Interviewer: What is the target, and where does the binder sit?

Designer: It is an Lrp/AsnC family transcriptional regulator from a Candidatus Bathyarchaeota archaeon, possibly just one domain of it. The binder, a nanobody, sits across a helix, the loop after it and an adjoining strand. The structures and effects I describe come from computer prediction, and real binding may differ.

Interviewer: Here is the target sequence: MLSYVLLKVKPGYDRKVLQELSELTQVKEAETVYGEYDLIVKVDIETLDDLDDFVFNTLRKIAGIEKTTTLLTSEILGEETDVTK

And the starting nanobody: QVQLVESGGGLVQPGGSLRLSCAASGSIAEYYRRGWYRQAPGKQRELVAHIGSKGGTNYADSVKGRFTISRDNAKNTVYLQMNSLKPEDTAVYYCNEEAFTVSFERLTLRLIYESWGQGTQVTVSS

In silico complex, binder last:
Amino acid sequence: MLSYVLLKVKPGYDRKVLQELSELTQVKEAETVYGEYDLIVKVDIETLDDLDDFVFNTLRKIAGIEKTTTLLTSEILGEETDVTK
Amino acid sequence: QVQLVESGGGLVQPGGSLRLSCAASGSIAEYYRRGWYRQAPGKQRELVAHIGSKGGTNYADSVKGRFTISRDNAKNTVYLQMNSLKPEDTAVYYCNEEAFTVSFERLTLRLIYESWGQGTQVTVSS
Repeated sequence: MLSYVLLKVKPGYDRKVLQELSELTQVKEAETVYGEYDLIVKVDIETLDDLDDFVFNTLRKIAGIEKTTTLLTSEILGEETDVTK
Repeated sequence: QVQLVESGGGLVQPGGSLRLSCAASGSIAEYYRRGWYRQAPGKQRELVAHIGSKGGTNYADSVKGRFTISRDNAKNTVYLQMNSLKPEDTAVYYCNEEAFTVSFERLTLRLIYESWGQGTQVTVSS
């Protein structure tokens, strides 16, 4: 299951965060975005429960990540994580 | 794209040791994760260990403390040292590589390819 996670990264941590992302088998791609967030990260994880665990217990523990928002594609699942919830 | 060749599998008694090798040939990417997965009959393939191009390692809980992944850059080879082997370690072991481009100027990480070896049998039995 492919999903996207938006990351807000503390200034000065961009290189560290990207290096740590490159070591995670769940992370397939990452790139810069404009707006409230700094990076969009493509992840491949089998279930929604495992995705939530990865976000809370792996991504959010990386030093320099301040905020995350998870997006699911409509092609794979009919449900998205809403930032405004 | 790389080609991966595993070697070093075999039959060993419980408590024994084996060292698996995964030699990479072809175009070697600057950024990659190379790891070992295993599949026992009737089970799903599971991650055993991986090492990134910058030296970061990750291990499955079931092998932590017993297995060590390492890399020889001169030979483009990744090793899995398996100590204190148990019958439940019996499986076909596959080498895997995911290769990436990484740009720190643009802050991008992009998958180029994923490659698998043919597998090597490890059997732990009395």

Numbering sequentially along each chain, how do they meet?

Designer: The nanobody's CDR3 pairs with the target strand at Ala30 and Thr32 and leans on the helix around Leu18. CDR1 and CDR2 meet the end of that helix and the loop, from target Ser22 to Val27. Each mutant is compared with the template, the best design so far.

Interviewer: What does G52A do?

Designer: It is predicted to bind better. In CDR2, Gly52 only grazes target Glu23, whereas alanine rests against it, and binder Gly55 gains a backbone hydrogen bond to that glutamate. The methyl group probably fills a small gap and steadies the loop. This mutant becomes the template.

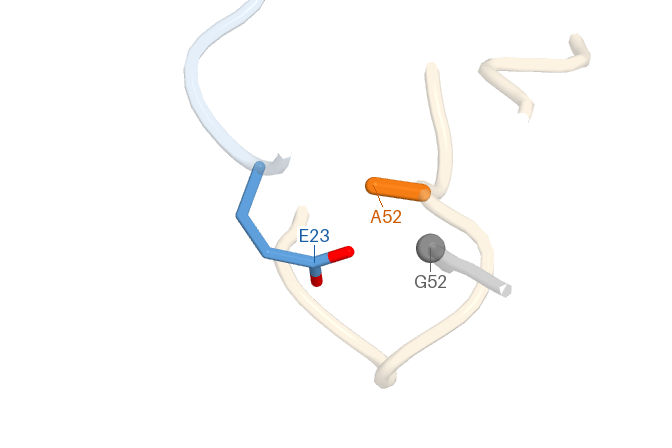
G52A beside target Glu23, with the old side chain gray, the new one orange and target residues blue. Throughout, dashed lines are the polar contacts of just the one model drawn; the text goes by what most predictions agree on, which may be fewer bonds.

Interviewer: And V102S, in CDR3?

Designer: The predicted effect is strongly negative. Val102 lies against target Leu18, and with serine the nanobody has no reliable placement. A small polar group is presumably a poor partner for leucine. Valine stays.

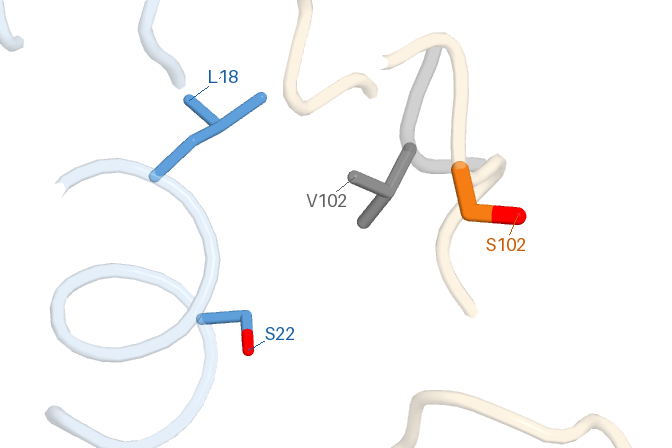
V102S with target Leu18 and Ser22.

Interviewer: What about Y31M with E98L?

Designer: That pair is predicted to bind much worse and is dropped. Tyr31 in CDR1 only brushes target Ser22, while Glu98 in CDR3 forms a salt bridge with target Lys28. The mutant yields no dependable complex. Leucine cannot pair with a charge, which is a plausible cause, but the two mutations cannot be separated.

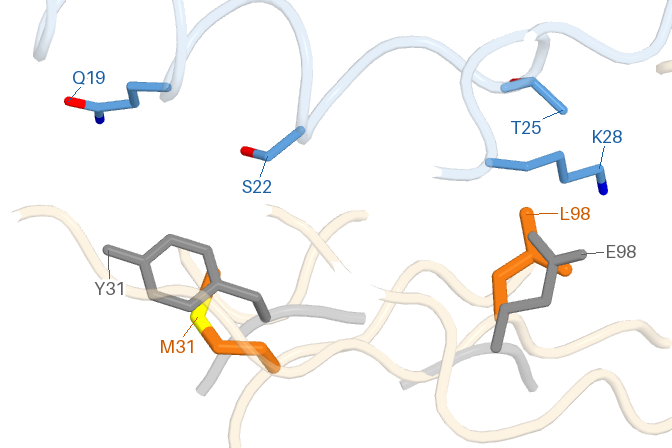
E98L and Y31M with target Gln19, Ser22, Thr25 and Lys28.

Interviewer: How do K54L, E98F and F104Y fare together?

Designer: They are predicted to bind worse. Phe98 gives up the salt bridge and hardly reaches target Lys28. In CDR2, Leu54 touches target Gln19 and Glu23 but lacks the backbone hydrogen bond Lys54 makes to Glu23, and binder Gly55 and Gly56 lose theirs too. Tyr104 covers target Arg15 and Leu18 as phenylalanine does. Hydrogen bonds appear elsewhere, including binder Asn58 to target Thr25, but apparently do not compensate. The template stands.

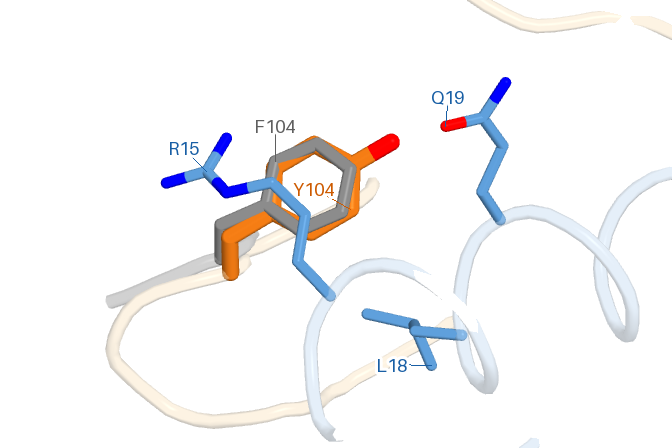
F104Y with target Arg15, Leu18 and Gln19.

Interviewer: Take V102A, T108Y and L111I.

Designer: The predicted effect is about neutral, so they are not kept. Ala102 loses valine's contact with target Leu18. Tyr108 lies on target Glu31 as threonine does, and Ile111 settles against Lys28, which leucine only skims. Binder Phe100 also reaches target Ser22, and Leu107 gains a backbone hydrogen bond with Thr32. Gains may offset a loss, but evidently valine is not indispensable in this combination.

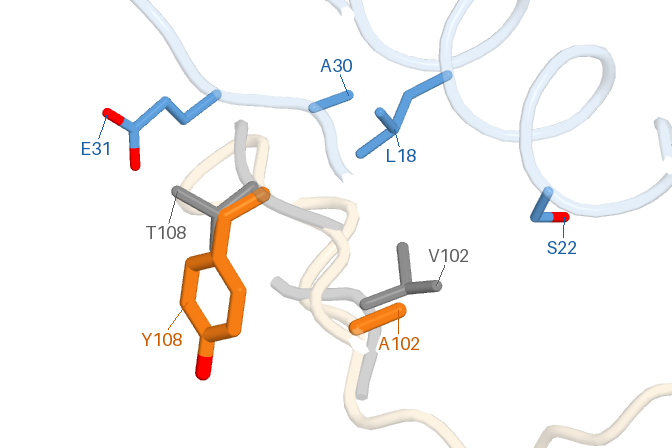
T108Y and V102A with target Leu18, Ser22, Ala30 and Glu31.

Interviewer: What happens with L107N and L109F?

Designer: Predicted binding is far worse, and both leucines stay. In the template, Leu107 contacts target Asp14 and Thr32. Leu109 nestles among target Ser22, Glu29 and Ala30, with its backbone hydrogen bonded to that of Ala30. The mutant has no trustworthy position on the target. Either a polar group at 107 or a bulky ring at 109 could upset this stretch of CDR3.

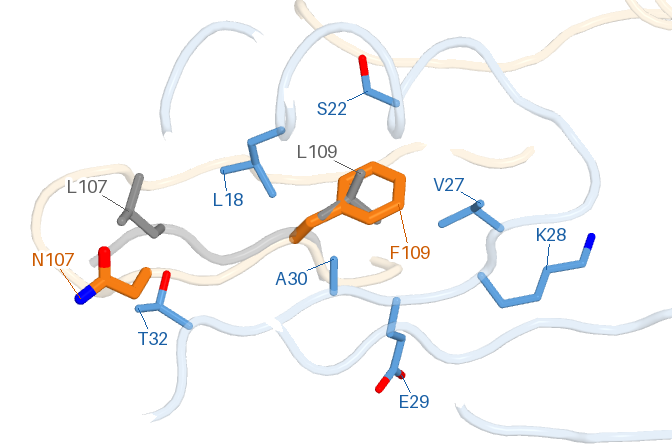
L109F and L107N with target Leu18, Ser22, Val27, Ala30 and Thr32.

Interviewer: And F104W with L109N?

Designer: Here the predicted effect is heavily negative, with no convincing complex, and neither is retained. Tryptophan enlarges the ring that covers target Arg15 and Leu18, while asparagine puts a polar amide where Leu109 fits between helix and strand. Crowding or lost hydrophobic packing could each explain it.

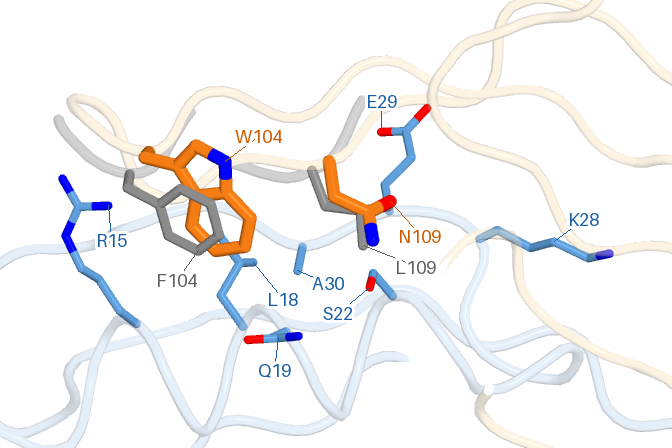
L109N and F104W with target Arg15, Leu18, Gln19, Ser22 and Ala30.

Interviewer: What does R33K do in CDR1?

Designer: Predicted binding is essentially unchanged. Arg33 hydrogen bonds to the target backbone at Leu21, Ser22, Leu24 and Val27, but sits near the like charge of Lys28. Lysine keeps the bonds to Leu24 and Val27 and avoids that close approach. Less repulsion may balance the lost bonds. The template keeps arginine.

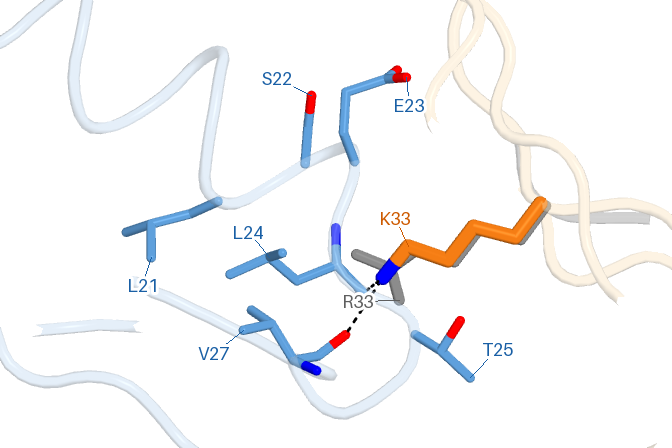
R33K with target Leu21, Ser22, Leu24, Thr25 and Val27.

Interviewer: How about G55R, F104T and L107H?

Designer: This mutant is predicted to bind worse and is set aside. Arg55 keeps glycine's backbone bond to target Glu23, and His107 hydrogen bonds to Thr32 and touches Leu18. However, Thr104 reaches only Arg15, and binder Val102 also comes off Leu18. Thinner hydrophobic cover on the helix is my guess, though no mutation is isolated.

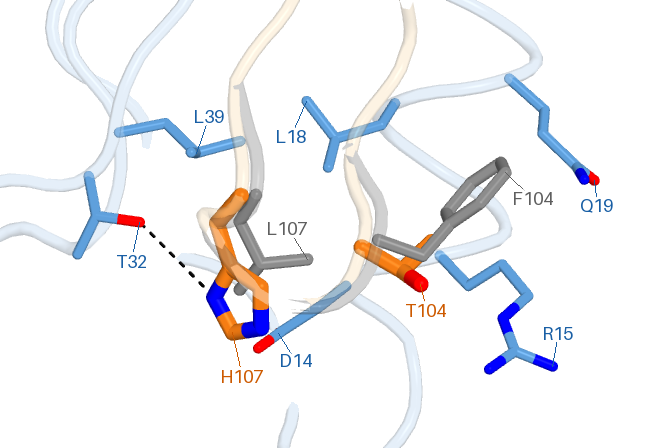
L107H and F104T with target Asp14, Arg15, Leu18 and Thr32.

Interviewer: And L109V alone?

Designer: It is predicted to bind far worse, with no settled arrangement on the target. Valine is hydrophobic and suits strands, but it is shorter and branches next to the backbone. It probably cannot fill leucine's place beside target Ser22, Glu29 and Ala30, so shape seems to matter as well as greasiness. Leucine remains.

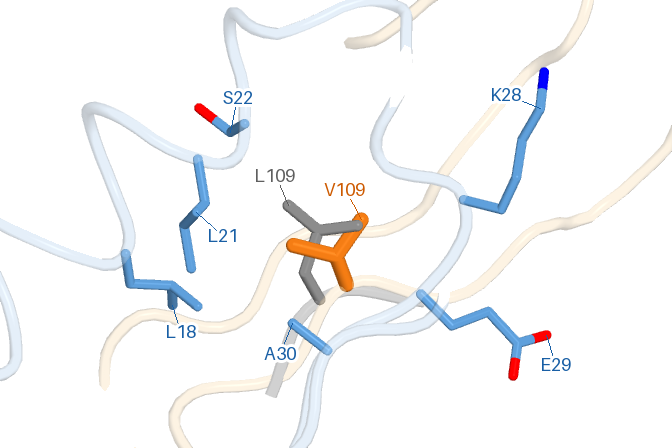
L109V with target Leu18, Leu21, Ser22, Glu29 and Ala30.

Interviewer: What comes of K54R with T101D?

Designer: The predicted effect is positive, and both enter the template. Arg54 keeps lysine's packing and backbone hydrogen bond with target Glu23, and a positive charge suits that acidic neighbor. Position 101 in CDR3 has no lasting target contact as either residue. Binder Arg106 gains a backbone bond to target Thr32, while Leu107 stops resting on it. These small shifts do not clearly explain the gain.

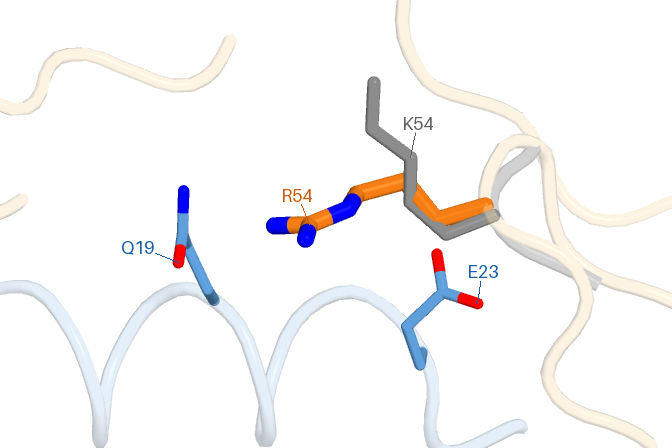
K54R with target Gln19 and Glu23.

Interviewer: Consider A52T, F104S and R106D.

Designer: Together they are predicted to bind much worse, and are discarded. In the template, Ala52 sits against target Glu23, Phe104 covers Arg15, Leu18 and Gln19, and Arg106 makes its backbone bond to Thr32. The mutant cannot be placed with confidence. Serine removes a broad ring, threonine may crowd position 52, and aspartate reverses a charge. Any could contribute.

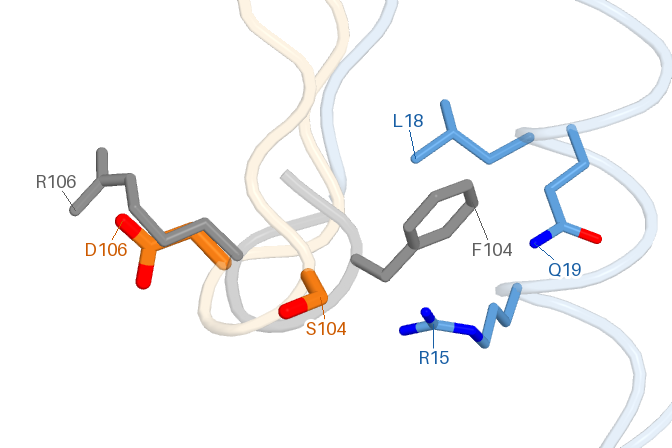
F104S and R106D with target Arg15, Leu18 and Gln19.

Interviewer: What about Y32D, R33K and S103N?

Designer: This combination is predicted to bind better and becomes the template. Lys33 again bonds to the backbone of target Leu24 and Val27 without crowding Lys28. Position 32 makes no stable target contact before or after, and 103 only grazes Leu18. Nearby, binder Tyr31 settles on target Ser22 and Ser53 hydrogen bonds to Glu23. Leu107 regains target Thr32 as Arg106 loses its bond there. Since R33K alone is neutral on an earlier template, the other mutations may help indirectly, perhaps through loop shape.

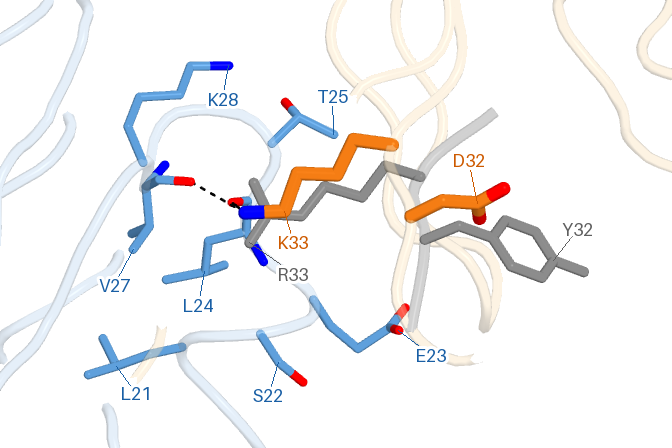
R33K and Y32D with target Ser22, Glu23, Leu24, Thr25, Val27 and Lys28.

Interviewer: And F100Y, L107Y and L109H?

Designer: The predicted effect is sharply negative, so the template holds. Yet the contacts scarcely change. Tyr100 still lies on target Lys28, and Tyr107 on Asp14, Arg15 and Thr32. His109 keeps the backbone bond with Ala30 and loses only Glu29. That hardly explains such a drop, although a polar ring may fit leucine's place badly, in line with the other mutants at 109.

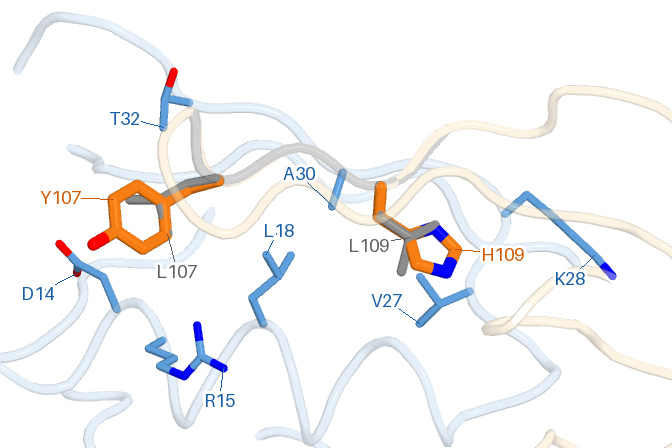
L109H and L107Y with target Asp14, Arg15, Val27, Ala30 and Thr32.

Interviewer: What does V102T do?

Designer: It is predicted to bind worse and is not adopted. Threonine has nearly valine's shape but loses hold of target Leu18. Binder Leu107 picks up that leucine, while Tyr31 leaves target Ser22 and Ser53 loses its bond to Glu23. Taken with serine, and with alanine being tolerated in combination, this suggests a hydroxyl is more troublesome here than small size.

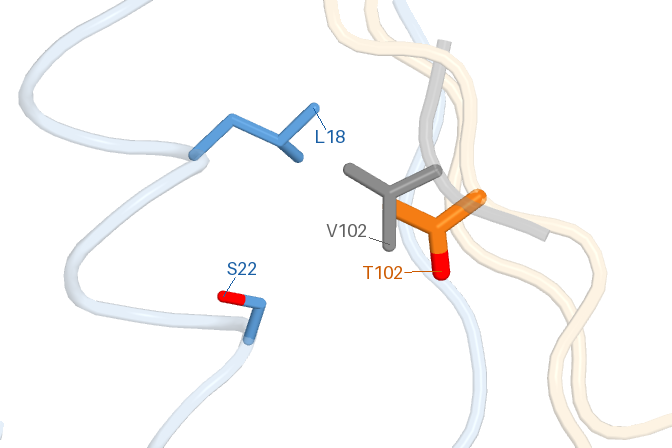
V102T with target Leu18 and Ser22.

Interviewer: And R106Y?

Designer: Predicted binding stays about the same. Both side chains are at most in glancing contact with target Thr32, so this CDR3 position seems to contribute little directly. Arginine is kept.

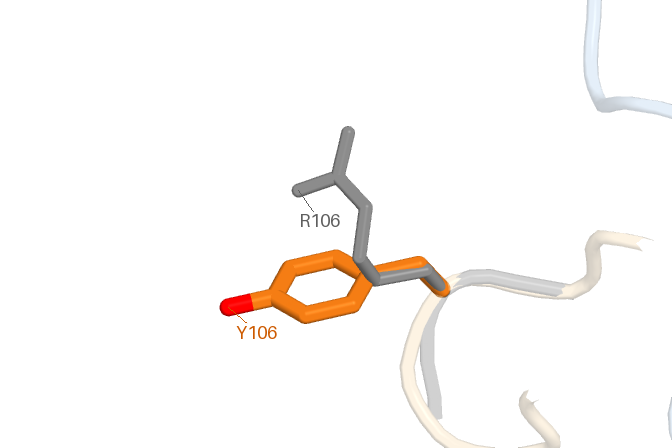
R106Y, with no target residue close enough to be drawn.

Interviewer: Which design comes out best overall?

Designer: The one carrying Y32D, R33K, G52A, K54R, T101D and S103N. It is predicted to bind far better than the start, with a confidently modelled interface.

Its sequence is: QVQLVESGGGLVQPGGSLRLSCAASGSIAEYDKRGWYRQAPGKQRELVAHIASRGGTNYADSVKGRFTISRDNAKNTVYLQMNSLKPEDTAVYYCNEEAFDVNFERLTLRLIYESWGQGTQVTVSS

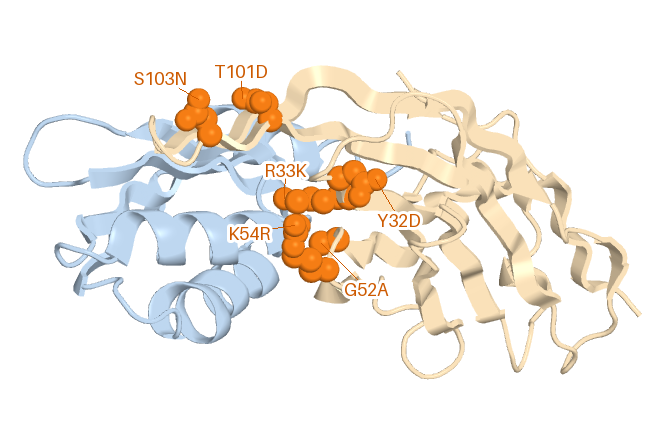
The whole final complex, with the target pale blue, the binder pale orange and side chains that differ from the start as orange spheres.

Interviewer: So what does this target want from a binder?

Designer: The predictions favor a hydrophobic CDR3 that pairs with the target strand and covers the helix. Binder Leu109, beside target Ala30, looks especially particular, since every mutant replacing it is predicted to bind far worse. Val102 and Phe104 supply nonpolar cover for target Leu18, and Leu107 lies by Asp14, Arg15 and Thr32.

Around that core, they favor polar partners: binder Glu98 for target Lys28, Arg110 for Glu31, and lysine or arginine at 33 for the loop backbone. Target Glu23 suits a CDR2 with alanine at 52 and hydrogen bonds from positions 53 to 55.

They argue against shortening Leu109 or putting a hydroxyl at 102. Less certainly, because those mutations come in groups, they also disfavor shrinking Phe104 to a polar residue or removing the charge at 98.